The target was the GBS Bsp-like repeat-containing protein of Streptococcus suis.

Target sequence, possibly a single domain: KPTGTITIENRNDAQGTFDVRVTNISSPKDIASVILPTWSQKDDLRWYEATRQSDGSYKLTVNKKDHKYRTGTYTVHLYYKDSNGGLTGAGGTTTHLSEAKPTGTITIENRNDAQGTFDVRVTNVSS

Starting nanobody, numbered sequentially like the target: QVQLQESGGGLVQAGGSLRLSCAASGNIDSFPFMGWYRQAPGKEREFVAAINYAGDTIYADSVKGRFTISRDNAKNTVYLQMNSLKPEDTAVYYCASILYDYWGQGTQVTVSS

All structures and binding outcomes described here came from computation, and none was measured.

Under I28T+N52M, predicted affinity for the target went up. In the binder's CDR2, N52 had lain against target L45 and W47 and hydrogen-bonded to the L45 backbone. Methionine gave up that bond but kept both neighbours, and its flexible, nonpolar chain plausibly suited them better. T28, in CDR1, only grazed target K42, while binder L99 in CDR3 gained contacts with target P37 and W39 and a backbone hydrogen bond with H77. Neither replacement could take sole credit, and both passed into the incumbent.

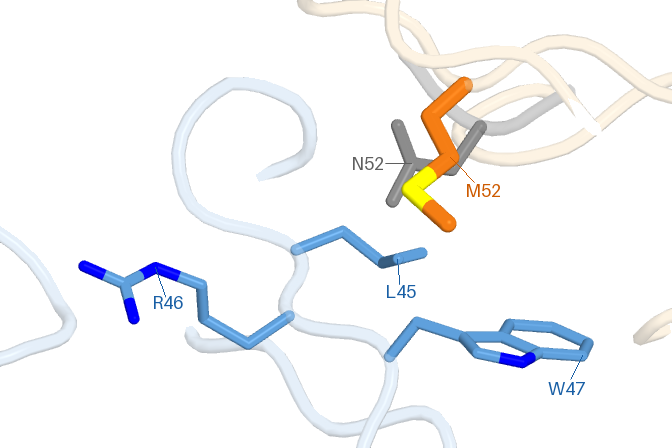
N52M is shown beside target L45, R46 and W47, with the old side chain gray, the new one orange and target residues blue. In every panel, a dashed line is a polar contact in that particular model; the text goes by what most predictions agree on, which may be fewer bonds.

In the second round, the T28V+F33L+Y53H variant, modelled in complex with the target, appeared to bind more strongly than the incumbent. In CDR1, F33 had touched target W47, and the smaller leucine reached L45 as well, perhaps fitting that hydrophobic patch more closely. V28 still only brushed target K42, and H53 in CDR2 kept tyrosine's contacts with target K42 and D43. Binder D29 regained a salt bridge with K42, and binder L99 reached target L45, although two backbone hydrogen bonds from CDR3 disappeared. All three replacements were carried forward.

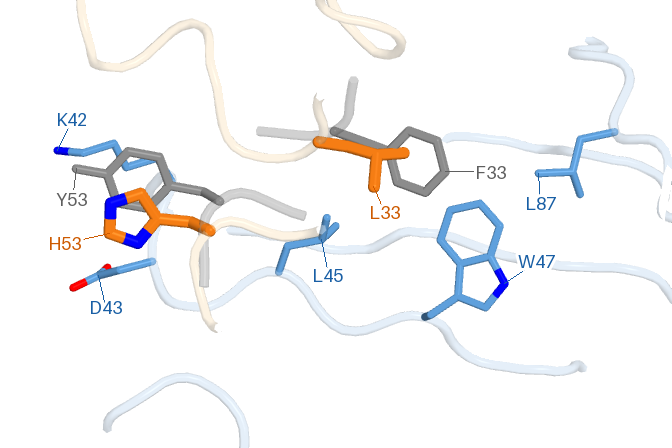
Y53H and F33L are shown with target K42, D43, L45, W47 and L87.

The P32R+M52F+I58L variant's predicted affinity fell sharply, and the incumbent stayed. No reliable pose emerged, so only the old contacts offered clues. Binder P32 in CDR1 had rested against target W39, K42 and L45, where arginine would bring a long, positive side chain near a lysine. The other two replacements reshaped CDR2 side chains lying on target W47. Either charge or fit could have been responsible.

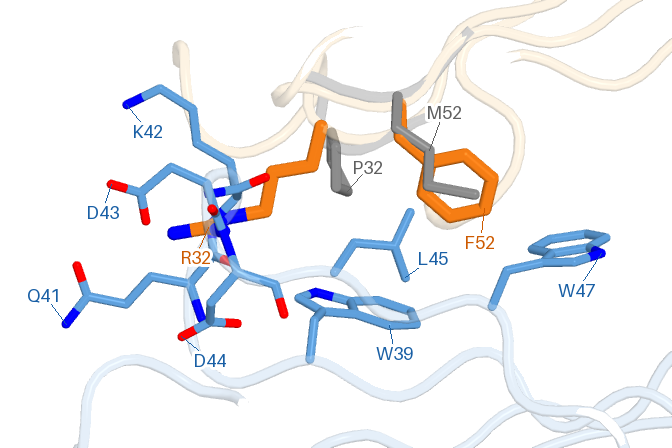
P32R and M52F are laid onto the earlier design's pose, near target W39, K42, D43, L45 and W47.

With M52V+I58Y in place, the target was predicted to be engaged far worse than by the incumbent, and the model could not place the binder with confidence. Both original residues had leaned on target W47. Valine is shorter than methionine and branches near the backbone, whereas tyrosine is much larger than isoleucine. The pair may therefore have left a gap at one spot and crowded another.

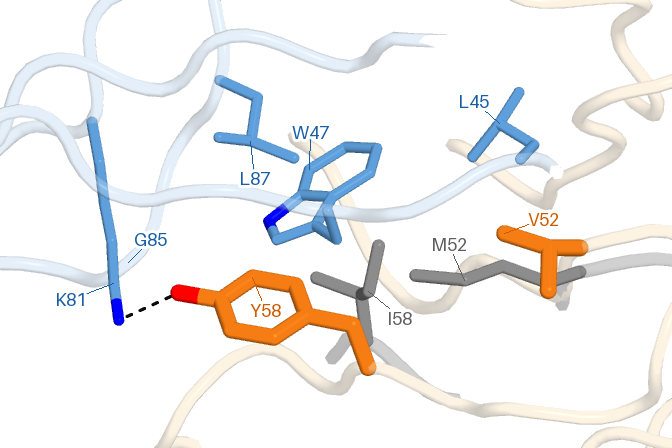
I58Y and M52V are shown with target L45, W47, K81, G85 and L87.

The next round brought I58A+I98V+L99W, and predicted binding worsened greatly, leaving no dependable complex. Binder L99 had nestled among target P37, W39, L45, H77 and Y79, a site that might not accommodate tryptophan. The other replacements trimmed the side chains that had covered target W47, from position 58, and Y79, from position 98. Added bulk and lost nonpolar surface could not be separated as causes.

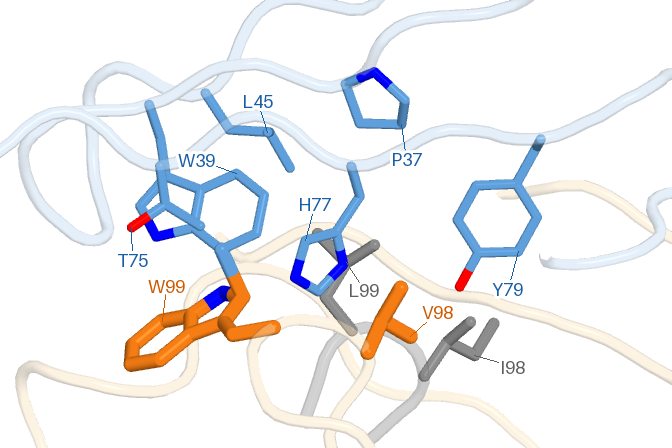
L99W and I98V are shown with target P37, W39, L45, T75, H77 and Y79.

Under V28I+D29I+L99I, computed affinity dropped steeply, again without a credible pose. Isoleucine at binder position 29 removed the negative charge that had paired with target K42. At 99 it kept leucine's size and hydrophobicity but moved the branch toward the backbone, which can matter in a close-fitting site. V28I restored the starting residue at a position that had hardly touched the target, making it the least likely cause.

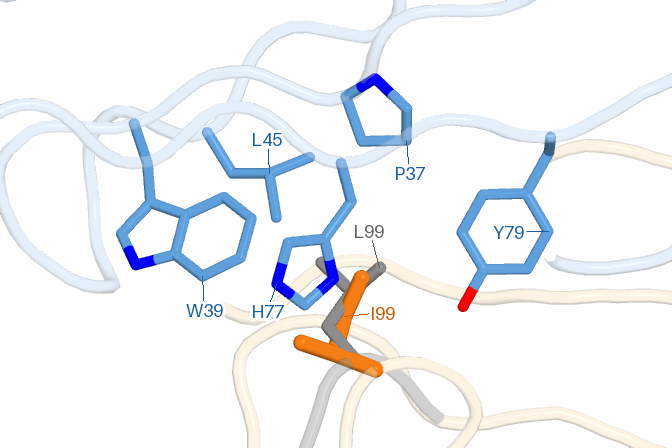
L99I is shown among target P37, W39, L45, H77 and Y79.

Modelled with the target, the V28F+D29N+L99D variant seemed a much weaker binder, and its position remained unresolved. Asparagine resembles aspartate in shape but could not preserve the salt bridge to target K42. Aspartate at binder position 99 would put a charge among largely nonpolar and aromatic target side chains, where shedding its water would probably be costly. The effect of a large ring at the peripheral position 28 was unknown.

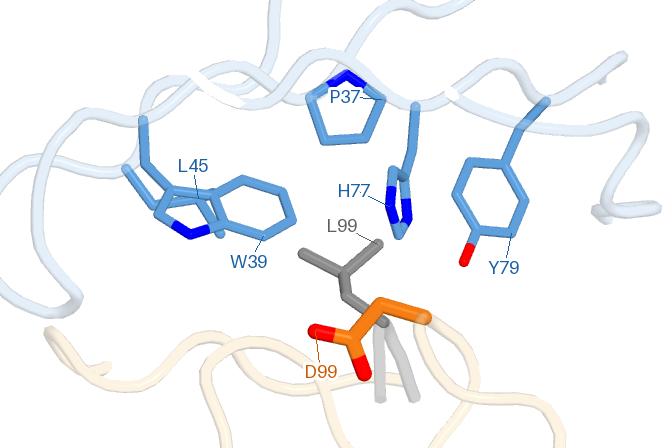
L99D is shown among target P37, W39, L45, H77 and Y79.

The V28T+M52N variant's modelled affinity decreased greatly, and no trustworthy pose was found. Threonine had already occupied binder position 28 in an earlier incumbent, so suspicion fell mainly on trading methionine for a shorter, polar residue beside target L45 and W47. Asparagine had made contact there in the starting design, however, so its effect may have depended on neighbouring residues such as the newer binder L33.

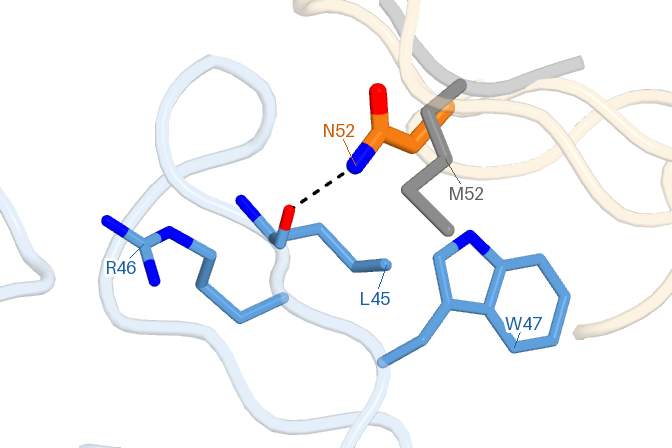
M52N is shown beside target L45, R46 and W47.

With L33Y+I98V in place, predicted engagement was far poorer than the incumbent's, and the binder shifted on the target. Y33 kept target L45 but left W47, instead touching W39 and hydrogen-bonding to H77. V98 lost isoleucine's contact with target Y79 and merely grazed H77. New hydrogen bonds formed elsewhere, but the salt bridge between binder D29 and target K42 broke. The added polar contacts apparently did not repay the lost packing and charge pairing.

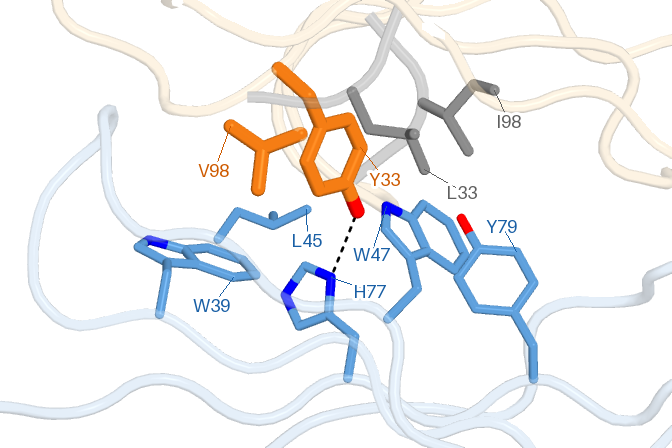
L33Y and I98V are shown with target W39, L45, W47, H77 and Y79.

For V28T+M52S, the prediction was much weaker binding. T28 formed a hydrogen bond with target K42, but the small serine lost W47 and scarcely reached L45. Binder P32 and L99 also lost touch with target L45, and binder Y100 lost its hydrogen bond to target W39. This suggested that methionine helped hold a whole cluster of contacts together, although the accompanying V28T kept that from being a clean test.

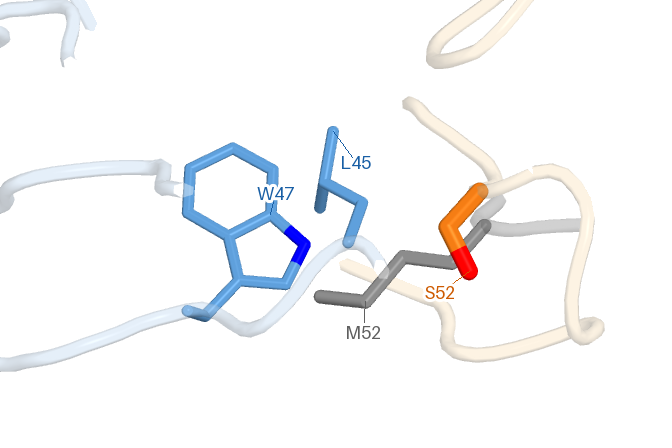
M52S is shown beside target L45 and W47.

Under I58V+L99F+Y100N, expected affinity went far down. V58 still touched target W47, and F99 kept all of leucine's neighbours, though the same neighbours need not mean an equally good fit. The visible loss was in CDR3 at position 100, where tyrosine had both lain against target W39 and hydrogen-bonded to it, while asparagine made no lasting contact. That was the readiest explanation, but it was not tested alone.

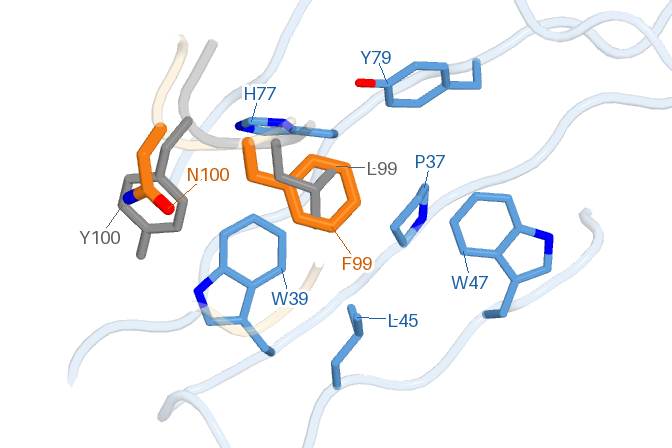
L99F and Y100N are shown with target P37, W39, L45, W47, H77 and Y79.

The S30L+H53Y variant appeared in the model to be a stronger binder. Neither serine nor leucine at CDR1 position 30 made steady contact, and the restored Y53 met target K42 and D43 just as histidine had, so these contacts did not explain the gain. Elsewhere, binder framework E44 formed a salt bridge with target K29 and binder I98 regained a backbone hydrogen bond with target Y79, while binder P32 lost target W39 and binder D61 lost a backbone bond with target N84. This variant became the incumbent.

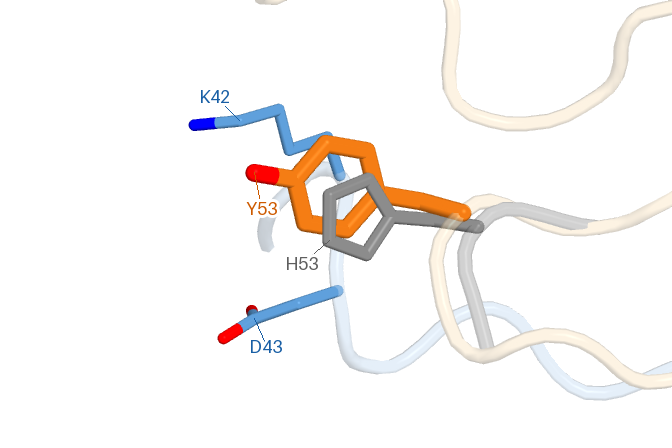
H53Y is shown beside target K42 and D43.

The Y53R+L99V variant's predicted affinity was far below the new incumbent's, with no convincing pose. Arginine at binder position 53 might have paired with target D43, but it would also have approached the positive K42 and lacked the ring shared by tyrosine and histidine. Valine shortened binder L99, probably underfilling the site between target W39, L45 and Y79.

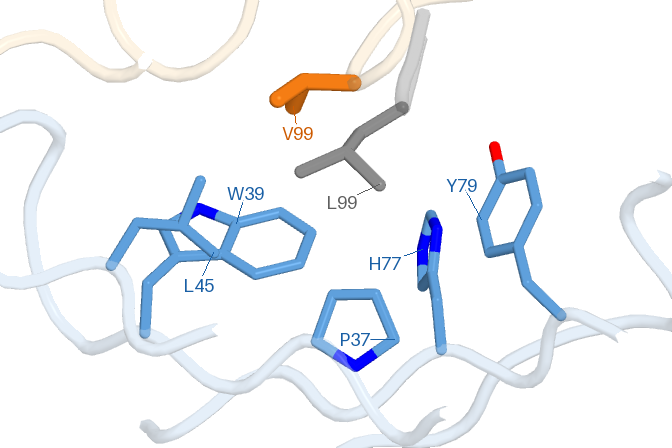
L99V is laid onto the earlier design's pose among target P37, W39, L45, H77 and Y79.

With Y53N+L99V+Y100M in place, computed binding was again much worse than the incumbent's, and the binding mode was uncertain. Besides shortening binder residue 99, this round removed two rings, one from beside target K42 and D43 and the other from W39. Methionine could offer W39 nonpolar surface but had no hydroxyl. The recurrence of L99V pointed toward that replacement without isolating it.

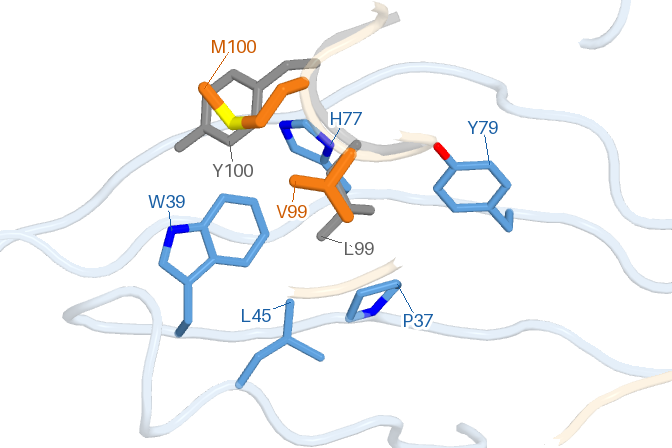
L99V and Y100M are shown with target P37, W39, L45, H77 and Y79.

For D29E+A54L, predicted binding held about level. Glutamate preserved the salt bridge with target K42, lay along that residue and hydrogen-bonded to its backbone. In CDR2, leucine pressed against target D43, which alanine had only skimmed. Binder P32 recovered target W39, but binder I98 lost its backbone bond with target Y79. The extra contacts brought no clear advantage, and the incumbent remained.

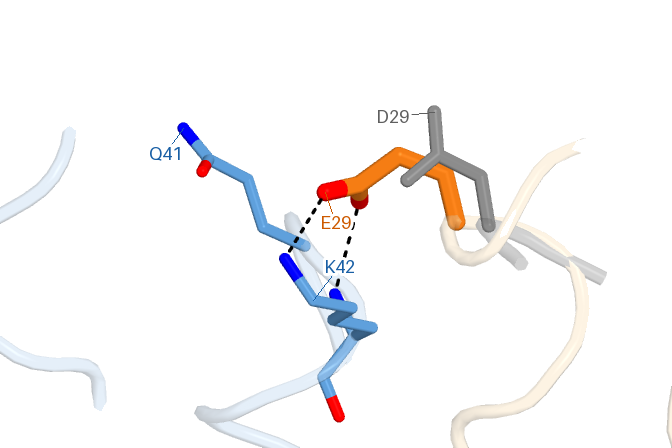
D29E is shown beside target Q41 and K42.

Under P32G+D56S+I58K, modelled affinity fell a long way, and no pose could be trusted. Glycine removed the proline ring that had met target K42 and L45 and probably loosened CDR1. Lysine put a charge where isoleucine had covered target W47. Although lysine can interact favourably with an aromatic ring, it may not have replaced that snug nonpolar contact. Binder D56 had made no steady contact, so it seemed the lesser suspect.

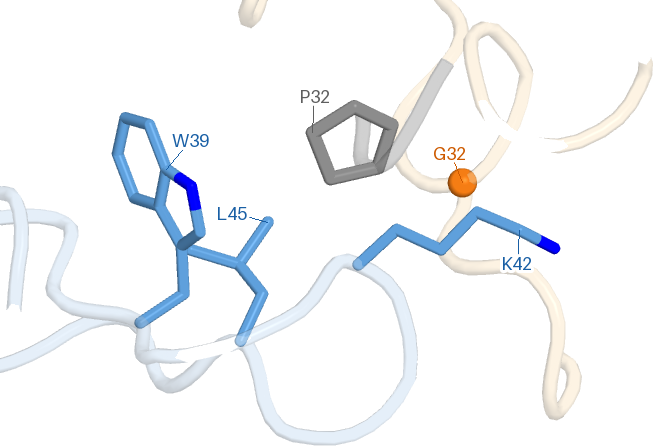
P32G is shown with target W39, K42 and L45.

The best design overall was the incumbent from the S30L+H53Y round. It differed from the start by I28V+S30L+F33L+N52M, had a confidently modelled interface and was predicted to bind far better.

Final sequence: QVQLQESGGGLVQAGGSLRLSCAASGNVDLFPLMGWYRQAPGKEREFVAAIMYAGDTIYADSVKGRFTISRDNAKNTVYLQMNSLKPEDTAVYYCASILYDYWGQGTQVTVSS

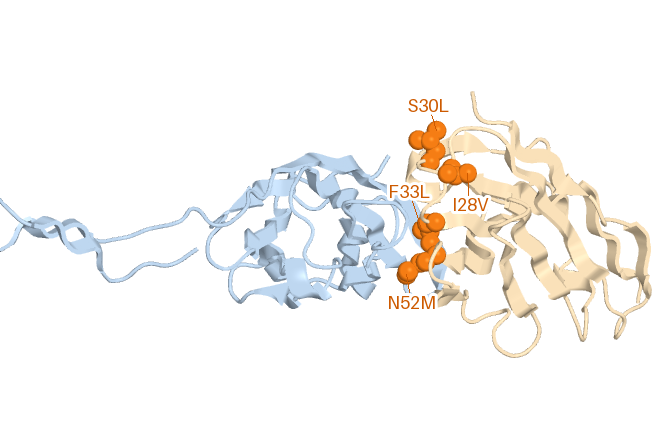
The whole final complex is shown with the target pale blue, the binder pale orange and the side chains that differ from the start as orange spheres.

The predictions favoured a binder that covered the target's nonpolar and aromatic surface with well-fitted side chains. Binder L99 met target P37, W39, L45, H77 and Y79, and every variant that replaced it fared much worse, though always alongside other replacements. Around target L45 and W47, the preferred set was L33, M52 and I58, with P32 adjoining L45 and K42. Binder I98 on target Y79 and binder Y100 on target W39 each combined packing with hydrogen bonding.

At the charged edge, the models favoured an acidic residue at binder position 29, either aspartate or glutamate, for target K42, and tyrosine or histidine at 53 beside K42 and D43. The framework contributed too, with binder E44 paired to target K29 and binder Y37 and F47 meeting target L87. Binder positions 28 and 54 looked more forgiving. The predictions argued against small or polar residues at 52, charges at 32, 58 or 99, losing the acid at 29 or the ring at 100, and assuming that one hydrophobic shape could stand in for another.